The target was a DUF4430 domain-containing protein.

Target sequence: MVIGTALAVLLTGCVAGESPEPAASAPIAPSSSPEDESEPSPLLPVYPDGYTIDNVQAETERVAVRITGLVAVAGLLGQDTYSQEVENTEREGSYWGVLNTITLEPDVEAEIQAASVAADLADAGWLLVDGAQSPSDYAVALTSSEDPERAWFLVLGADLSVPGESVVTVRLSSPPLP

Starting minibinder sequence: MRKLKLSLKELKYYVERLYGLFELAFGTIPEEAKEYYKSVMDSEDGKYSFSEVLKFFEKLWRRRRRR

Folding the sequences together gives this model.
Amino acid sequence: MVIGTALAVLLTGCVAGESPEPAASAPIAPSSSPEDESEPSPLLPVYPDGYTIDNVQAETERVAVRITGLVAVAGLLGQDTYSQEVENTEREGSYWGVLNTITLEPDVEAEIQAASVAADLADAGWLLVDGAQSPSDYAVALTSSEDPERAWFLVLGADLSVPGESVVTVRLSSPPLP
Amino acid sequence: MRKLKLSLKELKYYVERLYGLFELAFGTIPEEAKEYYKSVMDSEDGKYSFSEVLKFFEKLWRRRRRR
Repeated sequence: MVIGTALAVLLTGCVAGESPEPAASAPIAPSSSPEDESEPSPLLPVYPDGYTIDNVQAETERVAVRITGLVAVAGLLGQDTYSQEVENTEREGSYWGVLNTITLEPDVEAEIQAASVAADLADAGWLLVDGAQSPSDYAVALTSSEDPERAWFLVLGADLSVPGESVVTVRLSSPPLP
Repeated sequence: MRKLKLSLKELKYYVERLYGLFELAFGTIPEEAKEYYKSVMDSEDGKYSFSEVLKFFEKLWRRRRRR
């Protein structure tokens, strides 16, 4: 069938090479994959035009699930989720908060997992507020935008201080609701 | 990873957000945490860094979780 068929073949591919084309390129398009640059990461929250309690809860929970999904599943022993509207401390109104606590087998080092998650978040566009680290502790605070009024706030932590437990926490809050 | 430079107002804003996440996690805020929070929120520029405030609340979080 195919081989040497001068026929021209081309292609399959295709092979990406494509072969038969001229100079071309044609591309058509494959121009640097604009989708890669223009698509928002699923790890970043989207501040909607109509900021309501229902869409803020949904977006906060969606992002928390995606962030938690970055923790390696090998060695996962369990996880617990708490999701609630929370009243602001210094001002009127509220925000939506999610706490995910992820328990890993004791030989899975939670601080390495948390650092890997933080790196993935930075690649997606999250910004560092600050971090705190010691031999047995790891925490970073991140924000989803330079504009604090539109930014989700995240504290990502790891705790190895309890013998027999290795825990990652994901604590996420939305911007305040009006 | 890019780190924000925080004004005093921004520092206090993120400290408020951190305090809220601590409250979400435990429900009951110990008096030590309330007093520290007030000291930070009443402070002048340069008295606290966010990292040191984060260390304080994370230490309390771990203490309470270990009980």

All structures and outcomes described here were computed, and none was measured experimentally.

The first trial made the replacements S51T and K55L in the binder's third helix, and the modelled interaction became weaker. T51 kept the backbone hydrogen bond to target D130 and added contacts with target D130 and A132, but lost serine's bond to the backbone of target G131. L55 rested against target A132, as lysine had. These contacts did not clearly explain the decline, and the starting design remained the running best.

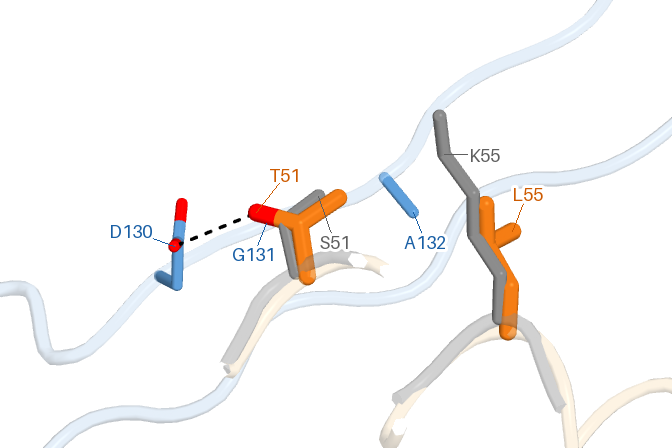
S51T and K55L beside target D130, G131 and A132, with old side chains in gray, new ones in orange and target residues in blue. Dashes in these pictures mark polar contacts in a single prediction; only those that persist from model to model count as bonds in the text.

The second trial paired L6F, in the binder's N-terminal loop, with L24V, in its first helix, and the predicted effect was negative. F6 made fuller contact with target V129. However, whereas L24 had covered target Y82, V86, G97 and V98, valine reached only Q84 and V86, suggesting that it was too short for this patch of strands. Neither replacement was kept.

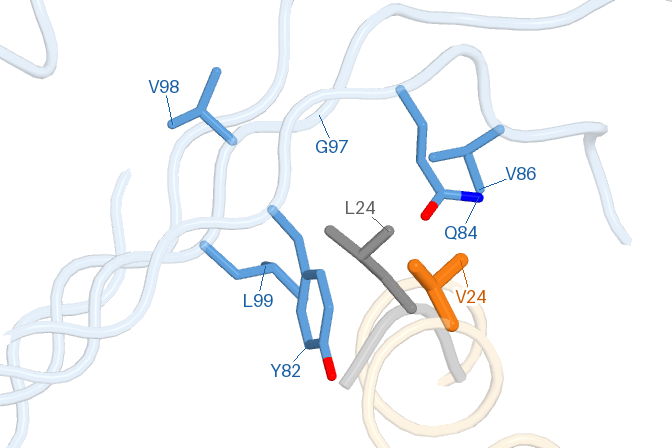
L24V with target Y82, Q84, V86 and G97 to L99.

L21F in the first helix and W61Y in the third were together predicted to be advantageous. F21 retained leucine's contacts with target F153, R171 and S173 and extended to V155 and L172. Y61 stayed against target R171 but gave up tryptophan's contacts with target L99 and T169. The ring at binder position 21 may have filled its largely nonpolar site more completely, although the two effects were not separated. This variant became the running best.

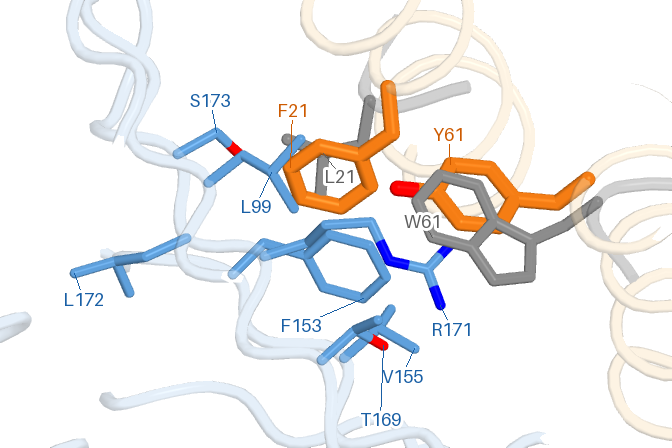
L21F and W61Y among target L99, F153, V155, T169 and R171 to S173.

The fourth trial introduced Y13I and L24Q into the first helix, a combination predicted to be tolerated without gain. I13 still lay against target P148, though it could not form tyrosine's hydrogen bond to that residue's backbone. Q24 preserved most of leucine's packing and bonded to the backbone of target G97, so a neutral polar side chain of sufficient length appeared to fit. The running best was unchanged.

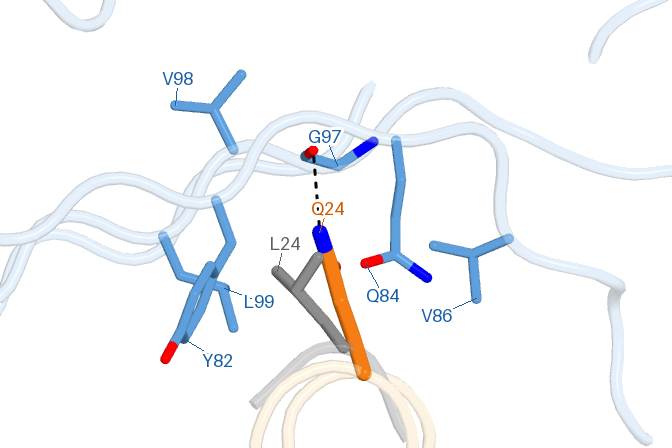
L24Q beside target Y82, Q84, V86 and G97 to L99.

Combining the reversion F21L with R65W, near the end of the third helix, weakened the modelled interaction. L21 touched the same target residues as phenylalanine, while W65 exchanged a salt bridge with target D159 for packing against target T101. The lost charge pair, the smaller side chain at position 21, or both could have been responsible. The binder retained F21 and R65.

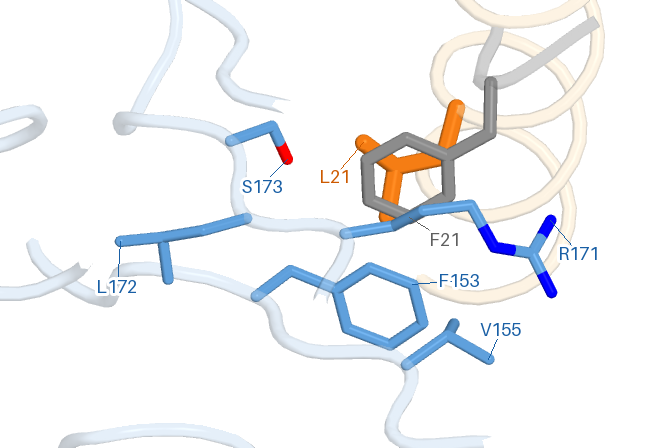
F21L with target F153, V155 and R171 to S173.

The sixth trial, L6R in the N-terminal loop with A25G in the first helix, was expected to hurt binding. L6 had only grazed target V129, and arginine found no lasting partner. Binder position 25 stayed at the margin of the interface, near target L99. The contacts offered little explanation, although glycine's flexibility may have destabilized the helix. Both replacements were discarded.

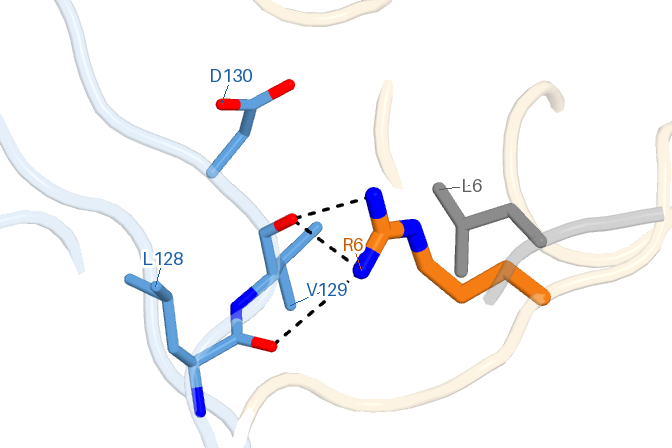
L6R near target L128, V129 and D130.

Y14T and R17E, both in the first helix, were predicted to be severely damaging and were not adopted. Y14 had lain across target V129, T143 and F153 and hydrogen-bonded to T143. R17 had also leaned on target F153 while bonding to target S173 and S174. The variant could not be placed reliably, so its contacts were unknown. Plausibly, threonine was too small to substitute for the ring, and glutamate could not donate arginine's hydrogen bonds.

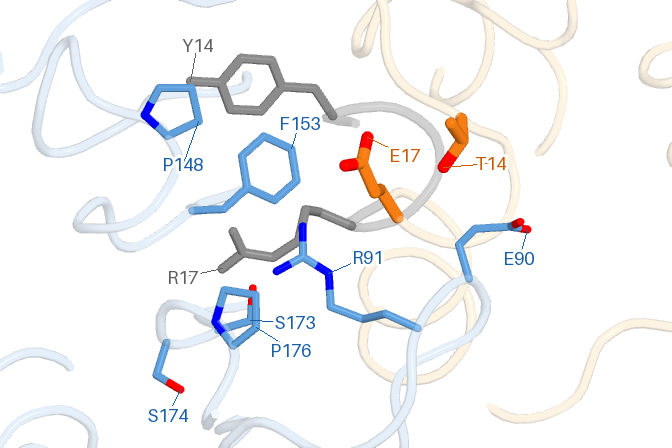
R17E and Y14T, laid onto the earlier design's pose, near target E90, R91, P148, F153, S173 and S174.

The eighth trial combined Y14T with R2V in the N-terminal loop, and the predicted effect was strongly negative. V2 kept the main-chain hydrogen bond to target L128 and touched target L127, but lost the salt bridge with target E146. T14 contacted only target F153, and the neighbouring binder residue Y13 lost its hold on target P148. Two large declines sharing Y14T pointed to the tyrosine's importance, though it was never replaced alone. The running best stood.

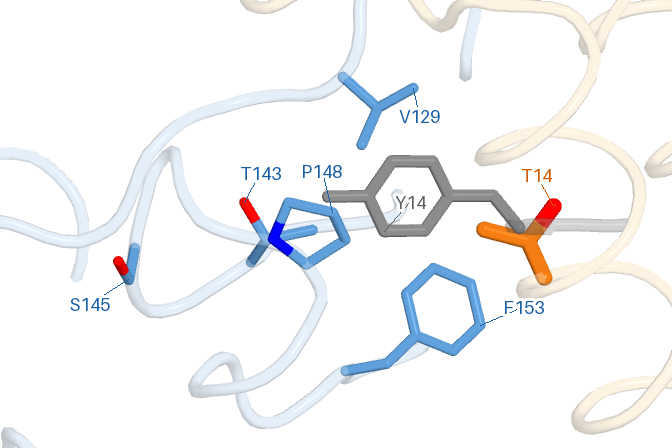
Y14T with target V129, T143, S145, P148 and F153.

With Y13I in the first helix and E58Q in the third, the modelled interaction grew stronger. I13 again kept only the packing against target P148. Q58 traded glutamate's salt bridge with target R171 for a hydrogen bond, stayed against target A139 and also reached target D137. Elsewhere, binder R66 gained a salt bridge with target E165. Removing a negative charge near target D137 may have helped, but a contribution from I13 could not be excluded. Both replacements entered the running best.

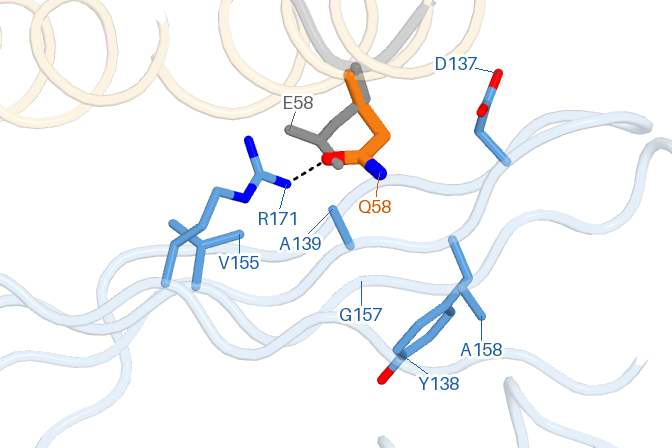
E58Q among target D137, Y138, A139 and R171.

The tenth trial made the adjacent first-helix replacements E23K and L24G, which were predicted to be damaging. K23 bonded to the backbone of target E87, whereas glutamate had rested on target V86. G24 kept a backbone hydrogen bond to target Q84 but lost all of leucine's packing against target Q84, V86 and G97 to L99. Leaving this patch uncovered was a likely cost, and the pair was dropped.

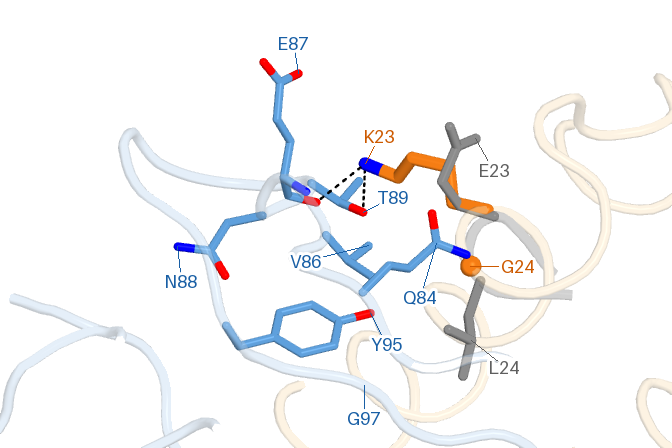
L24G and E23K beside target Q84, V86, E87 and G97.

I29V, in the loop after the first helix, and K59Y, in the third helix, left the modelled interaction essentially unchanged. Neither isoleucine nor valine engaged the target consistently, and tyrosine, like lysine, merely brushed target D137. The outcome was consistent with these peripheral locations, and neither replacement was carried forward.

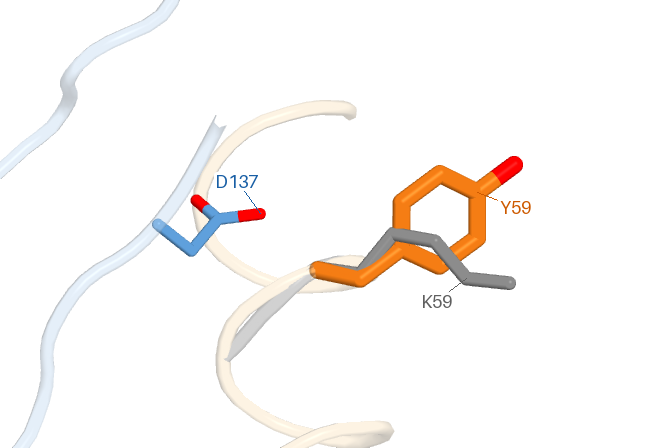
K59Y near target D137.

In the twelfth trial, Y61Q and R62Q in the third helix made the modelled interaction much weaker. Q61 hydrogen-bonded to target R171 instead of packing against it. Q62 bonded to target S136, D159 and S161 but lost arginine's salt bridge with target D137, and the bridge from binder R66 to target E165 also disappeared. The new hydrogen bonds apparently could not compensate for aromatic packing and charge pairing on this acidic edge. The variant was set aside.

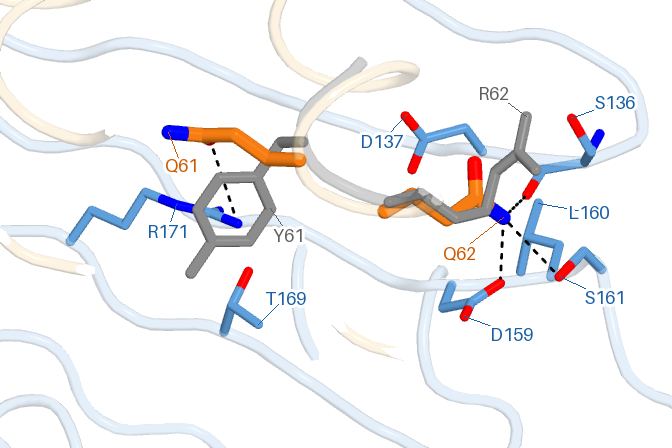
R62Q and Y61Q with target S136, D137, D159, S161 and R171.

The predicted effect of R2E in the N-terminal loop with K59R in the third helix was neutral. E2 lost both the salt bridge with target E146 and the main-chain bond to target L128, while R59 remained in marginal contact with target D137. Binder R2 therefore seemed dispensable, which further implicated Y14T in the eighth trial. The running best stayed as it was.

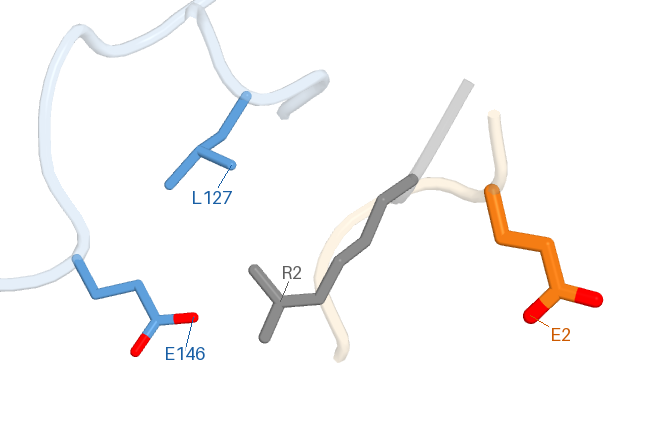
R2E near target L127 and E146.

L54E and R62F, both in the third helix, were expected to hurt and were not retained. E54 kept leucine's contacts with target G131, A132 and A139 and added a bond to the backbone of target A141. F62 lay against target G157 to D159 and T169, without the salt bridge to target D137. Partly burying a carboxylate, losing the positive charge, or both may have outweighed the added contacts.

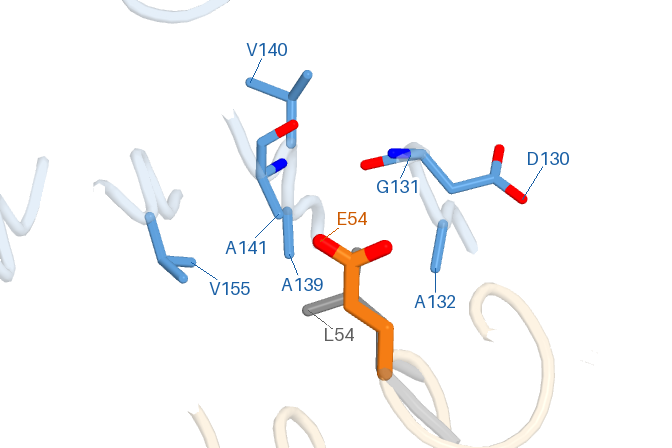
L54E among target G131, A132, A139 and A141.

The fifteenth trial placed R17Q and L24E in the first helix, with a strongly negative predicted effect. Q17 still touched target F153 but lost arginine's hydrogen bonds to target A151, S173 and S174. E24 remained against target Q84 and V86 but no longer reached target G97 to L99, and binder F21 lost contact with target F153. Because glutamine had been tolerated at binder position 24, the negative charge may have added to the cost of losing R17. Neither replacement was kept.

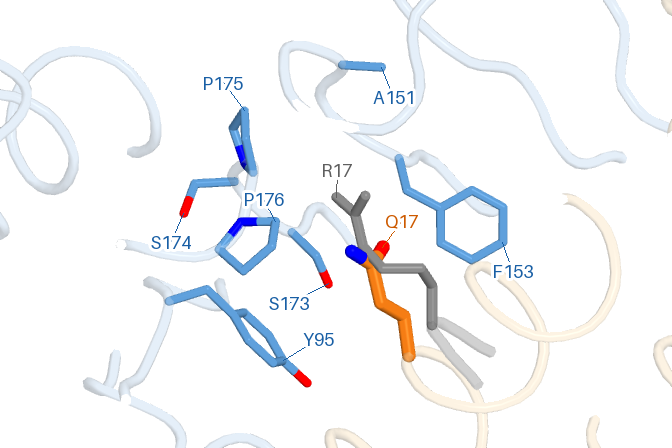
R17Q with target Y95, A151, F153, S173 and S174.

The best design overall came from the ninth trial and carried Y13I, L21F, E58Q and W61Y. Its interface was modelled with confidence, and its predicted interaction was stronger than that of the starting design.

Final sequence: MRKLKLSLKELKIYVERLYGFFELAFGTIPEEAKEYYKSVMDSEDGKYSFSEVLKFFQKLYRRRRRR

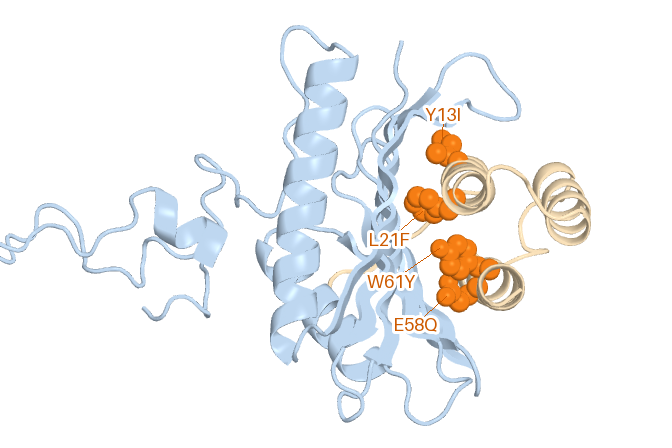
The final complex, with the target in pale blue, the binder in pale orange and the side chains that differ from the start as orange spheres.

Since replacements were always paired, preferences at single positions remained inferences. On the binder's first helix, the predictions favored aromatic Y14 and F21 around target F153, a long hydrogen-bond donor, R17, against target A151, S173 and S174, and an uncharged side chain at position 24 long enough to reach target G97. On the third helix, they favored nonpolar L54 against target A132 and A139, neutral Q58 and aromatic Y61 beside target R171, and positive R62 and R65 facing target D137 and D159. Binder positions 2, 13, 29 and 59 accepted change. The predictions disfavored shortening the side chains at binder positions 14, 17 and 24, introducing glycine at 24 or 25, placing acidic residues at 17, 24 or 54, and removing the positive charge at 62 or 65, even in exchange for new hydrogen bonds or packing.